# Tuning a minibinder against a Nitrospira VapC toxin

The starting design was an 85-residue minibinder modelled against a VapC family toxin from a type II toxin-antitoxin system of Nitrospira.

Target sequence: MTGLDTKVLVRYLVQDAPAKSKAATQLIEKQCSQENPGFLNHLVLCETLWILEGCYRQTKETLVKTIEHVLRVAQLRVEDPQLVWQALDDYRKSRADFADHLLSRMNGGHDCTTTVTFDRDAGKSPGFSLLQ

Starting binder: MKLKVDIEDKETLQDFAMEFLVLRVENGFLTVNAESEEERKKIVPQIYFLGDDDEYIFEITIPDDEELIEKVKSILDNLGIEYEE

The two are predicted to dock like this:
């Protein structure tokens, strides 16, 4: 099982860097498999969405669909995918960022009863407590 | 269908790449688990780079679906990108 860096995933998704996008495609589509997948941790997912939104001006709808597709690709395995699916569902219903919701879900997995935040949008979601 | 494209600069390639990603995501291409590259080409629009890092020459393969073909050509036309069939 091979860990994938954020840039490798972005080059695969966007296909805007000839040599690197070609190399990322060969790695994911020809070297990775269901039995020997490429591994994506939570940091890589969050960084990928920040890049797609900030550098590539992708909408929330596109960001949501992109993570859904990544979760379903047989050649890729995502760290604790149940948490990612839960965070994605939270993200759809909220104005807060995907990373906020993943953060809260990860904290819950470590016996945190709440995540304290100054962010009013995140504070509206279950699992958060707004700090005044 | 295959379209051969030669783009002048990285900014234009990036603009195309952003639109092409949206098209592929909207059409569910990322969940396609094809047995081979040839089978994937029949289902998923794909880019195949023909040049090195400073050469933005590539081939777009598009499934035989009139609506998809027109969407890809529309992206190219709207960005002023010339292509050959």

The binder's first helix lay across the target, with Leu13 against target Asp16, Ala17 against target Val14 and Asp16, and Gln14 and Met18 against target Tyr56. Its Arg24 hydrogen-bonded to the backbone of target Leu13, and the following loop met target His69. Binder Glu37 and Arg40 formed salt bridges with target Lys30 and Glu29, while binder Phe49 rested on target Gln15 and Pro18.

All structures and outcomes here were computed, and none was confirmed by experiment. Each mutant was compared with the current lead, initially the starting design.

## Val22Ile and Gln46Gly

Swapping in Val22Ile and Gln46Gly gave a mutant predicted to bind worse. In the first helix, Val22 had grazed target Gln58 and Thr62, and isoleucine grazed only Thr62. Glycine in the second strand gave up a faint contact with target Glu29. Such small losses did not clearly explain the result.

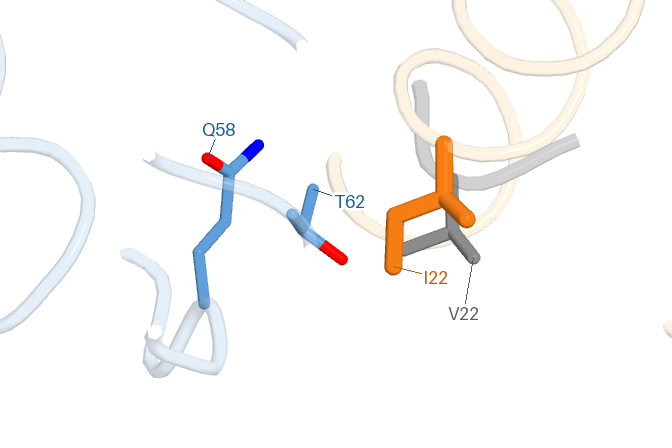
Val22Ile near target Gln58 and Thr62, with the old side chain gray, the new one orange and target residues blue. The close-ups each come from a single predicted structure, whose polar contacts are dashed; the text counts only contacts that most of the models share.

## Leu21Phe and Val72Ile

With Leu21Phe and Val72Ile, the design was predicted to bind better, and it became the current lead. Leu21, in the first helix, had only skimmed target Leu13, Val14, Leu52 and Gln58. Phenylalanine settled against target Leu13, Leu52 and Gln58, suggesting that the larger ring filled a partly hydrophobic hollow. Position 72, in the third helix, stayed off the interface, though its contribution was not tested separately. Binder Asn33 gained a hydrogen bond to the backbone of target Arg72, while binder Asp53 lost one to target Ala19.

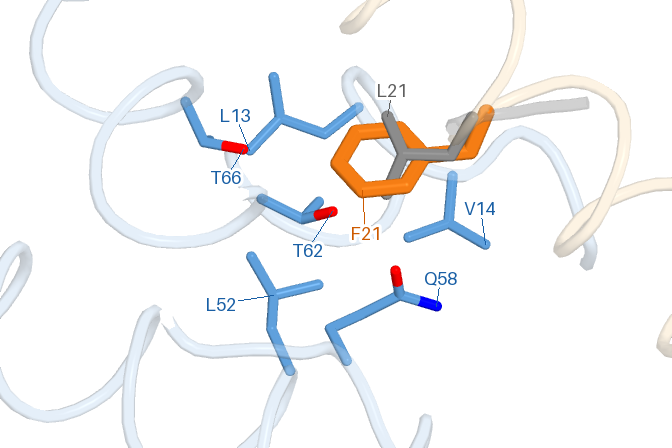
Leu21Phe among target Leu13, Val14, Leu52 and Gln58.

## Gln14Lys, Asn33Gln and Glu55Gln

Adding Gln14Lys, Asn33Gln and Glu55Gln improved predicted binding, and all three were carried forward. In the first helix, Gln14 had by now only brushed target Asp16 and Tyr56. Lysine lay against that tyrosine and hydrogen-bonded to the backbone of target Cys55, plausibly helped by its longer reach. In the loops, Gln33 kept contact with target Ala74 but lost asparagine's hydrogen bonds, and position 55 still grazed target Pro18.

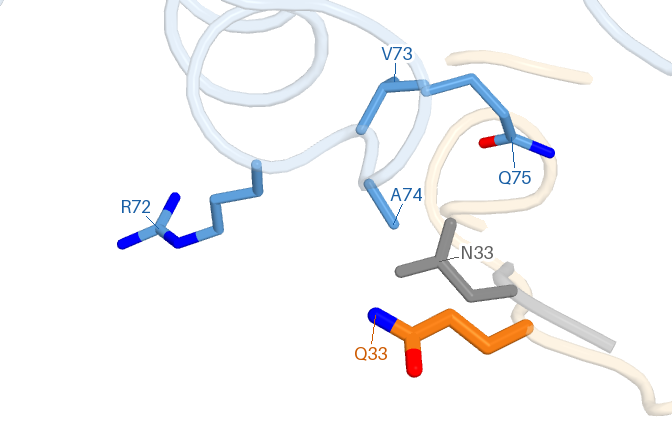
Asn33Gln beside target Arg72, Val73, Ala74 and Gln75.

## Phe21Pro, Glu37Trp and Phe49Tyr

The mutant carrying Phe21Pro, Glu37Trp and Phe49Tyr was predicted to bind far worse. It could not be placed reliably on the target, so its contacts were unknown. Proline removed the ring lying against target Leu13 and Leu52 and may have distorted the helix. Tryptophan lacked the charge to pair with target Lys30, and tyrosine added a hydroxyl to the ring that had met target Pro18.

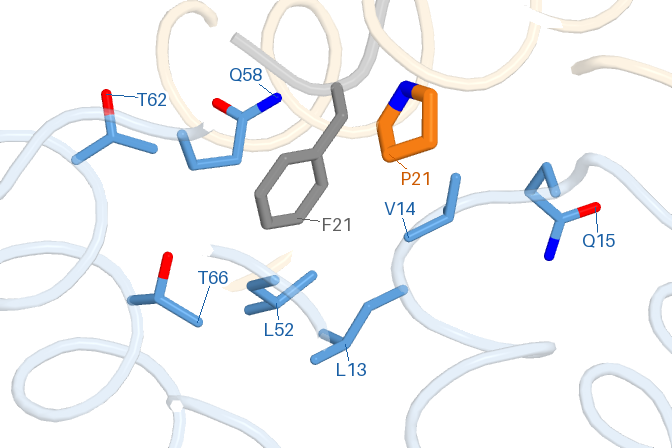
Phe21Pro laid onto the earlier design's pose, near target Leu13, Leu52 and Gln58.

## Arg24His and Arg40Leu

Predicted binding fell sharply with Arg24His and Arg40Leu, and no dependable arrangement emerged. Histidine was probably too short to reach the backbone of target Leu13 as Arg24 had. Leucine in the second helix could not replace the salt bridge to target Glu29. Either loss may have mattered.

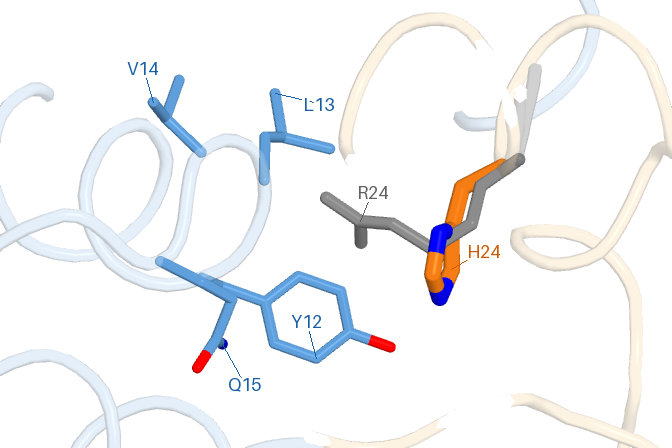
Arg24His near target Tyr12, Leu13, Val14 and Gln15.

## Thr31Pro

On its own, Thr31Pro made predicted binding far worse. The loop threonine had leaned on target His69, whereas proline made no lasting contact. Binder Arg24 also lost its hydrogen bond to target Leu13, so the disturbance seemed to spread beyond the loop.

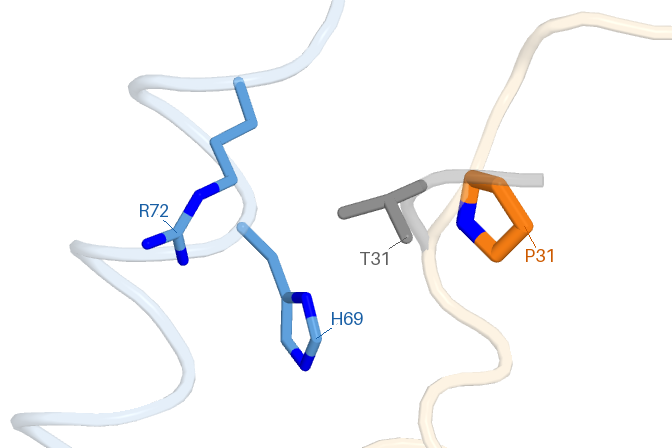
Thr31Pro beside target His69 and Arg72.

## Ala17Ser and Phe21Leu

Ala17Ser with Phe21Leu was predicted to bind much worse. Serine kept alanine's contacts and added hydrogen bonds to the backbone of target Val14 and Gln15. Leucine, however, held only target Leu13, losing target Leu52, Gln58, Thr62 and Thr66. The lost packing may have outweighed the new bonds, or serine may itself have been a poor fit.

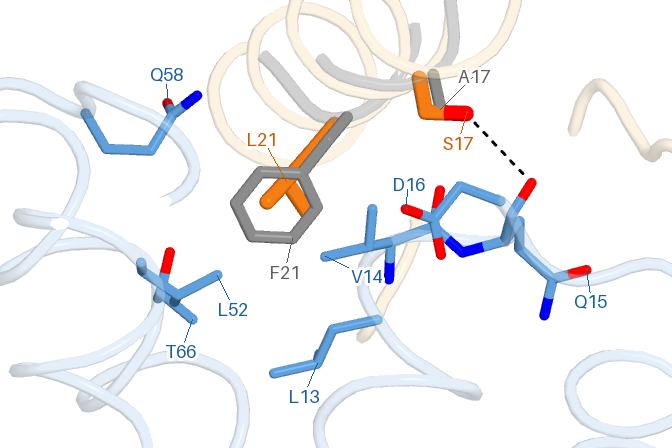
Phe21Leu and Ala17Ser with target Leu13, Val14, Gln15, Asp16 and Leu52.

## Glu26Val and Phe49His

Pairing Glu26Val with Phe49His produced a large drop in predicted binding and left the binder's placement uncertain. Glu26, in the first helix, had no regular partner on the target. Phe49, in the second strand, had covered target Gln15 and Pro18, a job that a smaller, more polar ring might do less well.

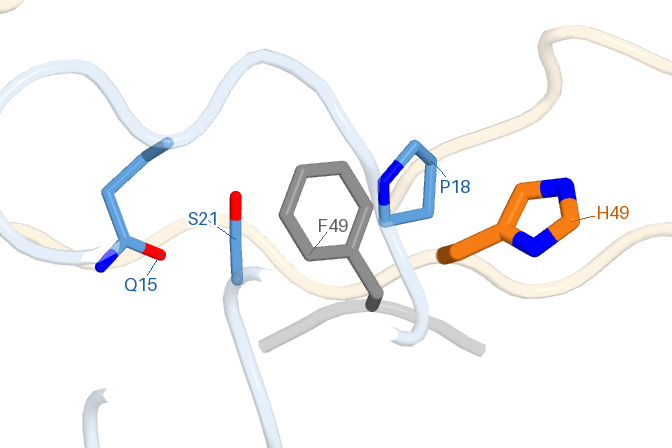
Phe49His near target Gln15, Pro18 and Ser21.

## Glu26Tyr, Thr31Ser and Gln46Gly

A mutant combining Glu26Tyr, Thr31Ser and Gln46Gly was predicted to bind far worse. Tyrosine gained hydrogen bonds to target Glu61 and Thr62, and serine gained one to target His69, while glycine lost a slight touch on target Glu29. As in the Thr31Pro mutant, binder Arg24 lost its bond to target Leu13, hinting that threonine helped maintain that geometry.

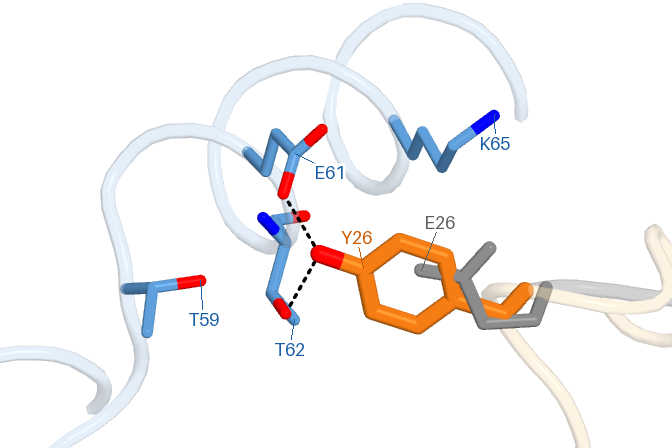
Glu26Tyr beside target Glu61, Thr62 and Lys65.

## Phe49Val and Asp52Asn

Phe49Val plus Asp52Asn left the design predicted to bind much worse. Valine still met target Pro18 but no longer Gln15, consistent with a side chain too small to span both. In the nearby loop, Asn52 lost aspartate's light contact with target Pro18, and binder Leu13 also came away from that proline.

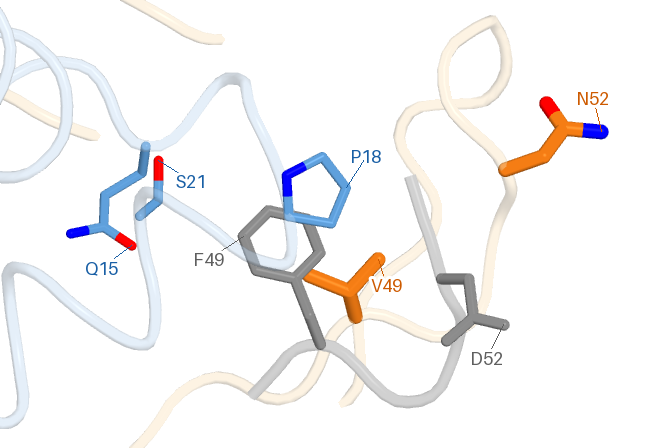
Phe49Val and Asp52Asn near target Gln15, Pro18 and Ser21.

## Ala17Asn and Val25Ile

Modelled binding was far worse with Ala17Asn and Val25Ile, and the complex was too uncertain to read. Ala17 had sat against target Val14 and Asp16, and Val25 against target Lys65. Both swaps added bulk to the first helix's contact face, possibly crowding it.

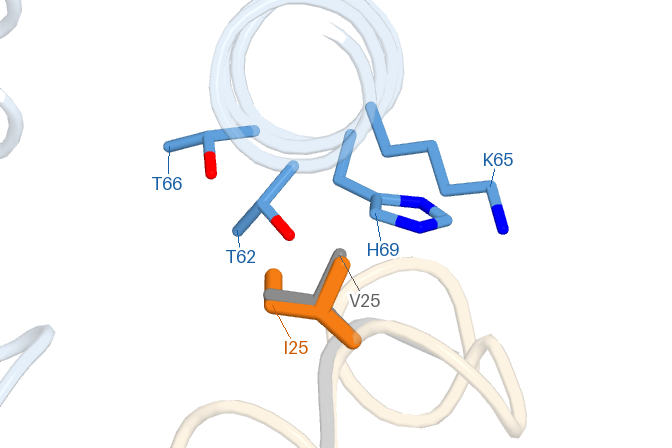
Val25Ile among target Thr62, Lys65, Thr66 and His69.

## Met18Asn, Glu26Ser and Phe49Glu

Together, Met18Asn, Glu26Ser and Phe49Glu greatly weakened predicted binding, with no trustworthy docking. Methionine had lain against target Tyr56, and phenylalanine against target Gln15 and Pro18. Polar replacements probably suited those surfaces poorly, though the three swaps were not separated.

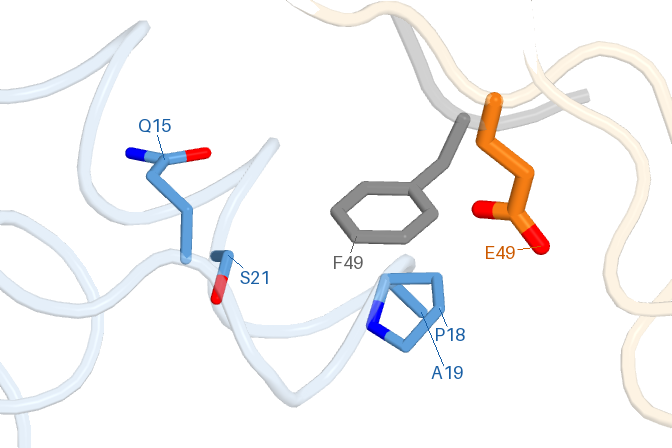
Phe49Glu near target Gln15, Pro18, Ala19 and Ser21.

## Leu13Tyr

The Leu13Tyr mutant was predicted to bind worse. This first-helix leucine had touched target Asp16 and Pro18. Tyrosine kept the former and hydrogen-bonded to the backbone of target Gln15, but lost the proline, while binder Ala17 lost target Val14. The bigger ring may have nudged the helix out of place.

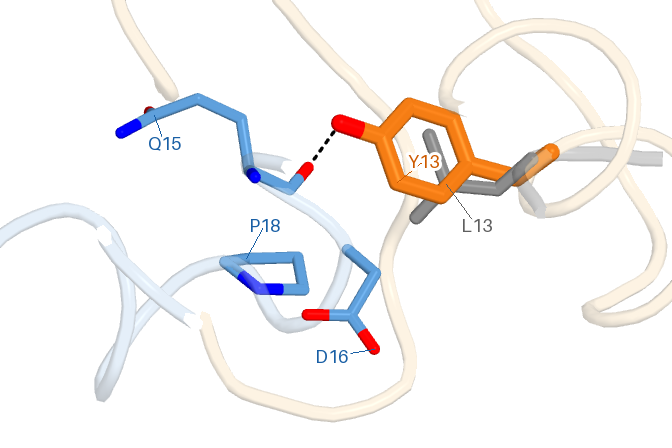
Leu13Tyr beside target Gln15, Asp16 and Pro18.

## Phe58Ala

The Phe58Ala mutant was predicted to bind better and became the current lead. Neither residue at this third-strand position engaged the target. Elsewhere, binder Met18 gained contact with target Arg57 and a hydrogen bond from its own backbone to target Gln58, and binder Phe29 reached target Tyr12. Removing the ring perhaps let the binder settle differently.

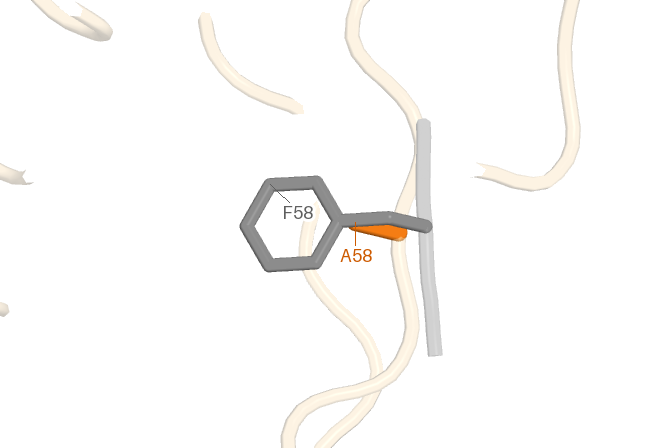
Phe58Ala, with no target residue close enough to be drawn.

## Ala17Ile and Gln46His

Introducing Ala17Ile and Gln46His made predicted binding far worse, and the mutant had no convincing position on the target. Gln46 had been off the interface in the current lead, whereas Ala17 had sat against target Val14 and Asp16, making isoleucine the likelier cause.

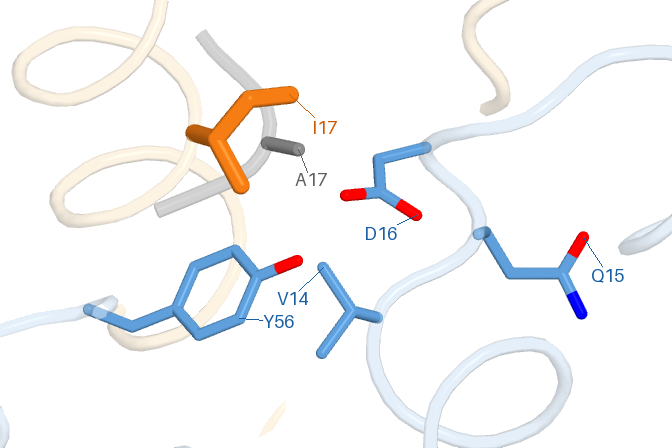
Ala17Ile among target Val14, Gln15, Asp16 and Tyr56.

## Ala17Ile

With Ala17Ile alone, the design was again predicted to bind far worse and could not be placed reliably. This swap was therefore sufficient without Gln46His. The space against target Val14 and Asp16 apparently admitted a methyl group but not a bulky, branched side chain.

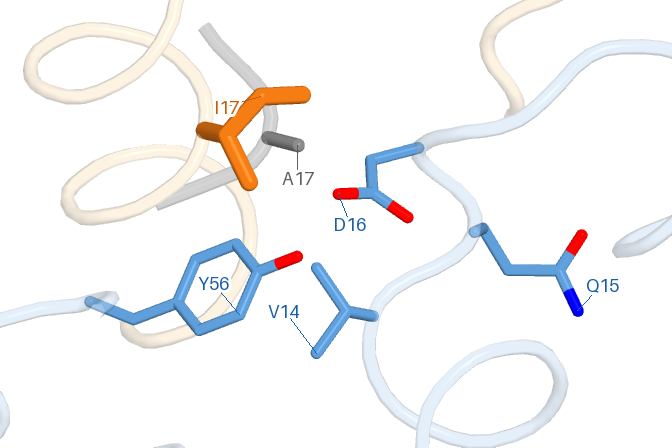
The single Ala17Ile swap near target Val14, Gln15, Asp16 and Tyr56.

## Arg40Gln

Arg40Gln gave a mutant predicted to bind worse. Neutral glutamine lost arginine's salt bridge to target Glu29 and found no other partner, suggesting that the charge pair was useful. Binder Phe29 also lost target Tyr12, although the backbone of binder Val25 gained a hydrogen bond to target His69.

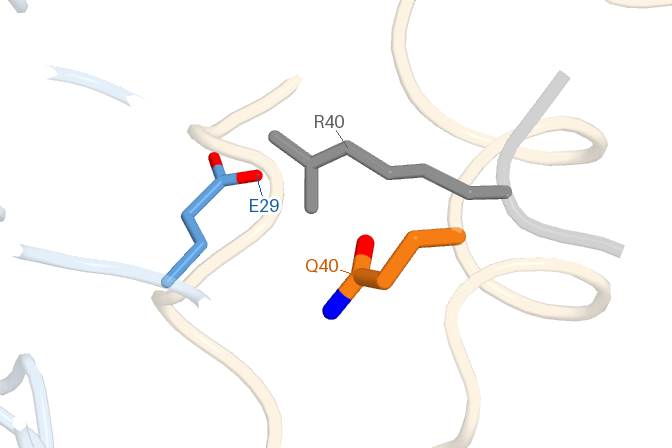
Arg40Gln beside target Glu29.

## The final design and what the target wants

The best design carried Gln14Lys, Leu21Phe, Asn33Gln, Glu55Gln, Phe58Ala and Val72Ile. It was predicted to bind far better than the start, with a confidently modelled interface.

Final binder: MKLKVDIEDKETLKDFAMEFFVLRVENGFLTVQAESEEERKKIVPQIYFLGDDDQYIAEITIPDDEELIEKIKSILDNLGIEYEE

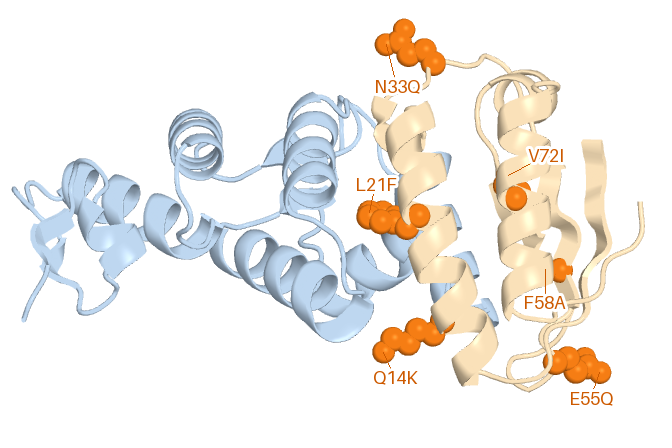
The whole final complex, with the target pale blue, the binder pale orange and side chains that differ from the start as orange spheres.

The predictions favored a closely fitted first helix. That meant a large aromatic ring at binder position 21 against target Leu13 and Leu52, a tiny alanine at 17, and leucine over tyrosine at 13. Binder Lys14 and Met18 covered target Tyr56, and binder Arg24 reached the target's backbone. Beyond that helix, the predictions favored Thr31 against target His69, Phe49 across target Gln15 and Pro18, and complementary charges at 37 and 40 facing target Lys30 and Glu29. Single swaps supported the preferences at 13, 17, 31 and 40, along with alanine at 58 outside the interface. The rest were inferred from combined swaps.

The changes to avoid, by these predictions, were bulk at 17, proline in the contact helix or loop, smaller or more polar residues at 21 and 49, and loss of the positive charge at 40. Extra hydrogen bonds did not rescue mutants that gave up the first helix's existing contacts.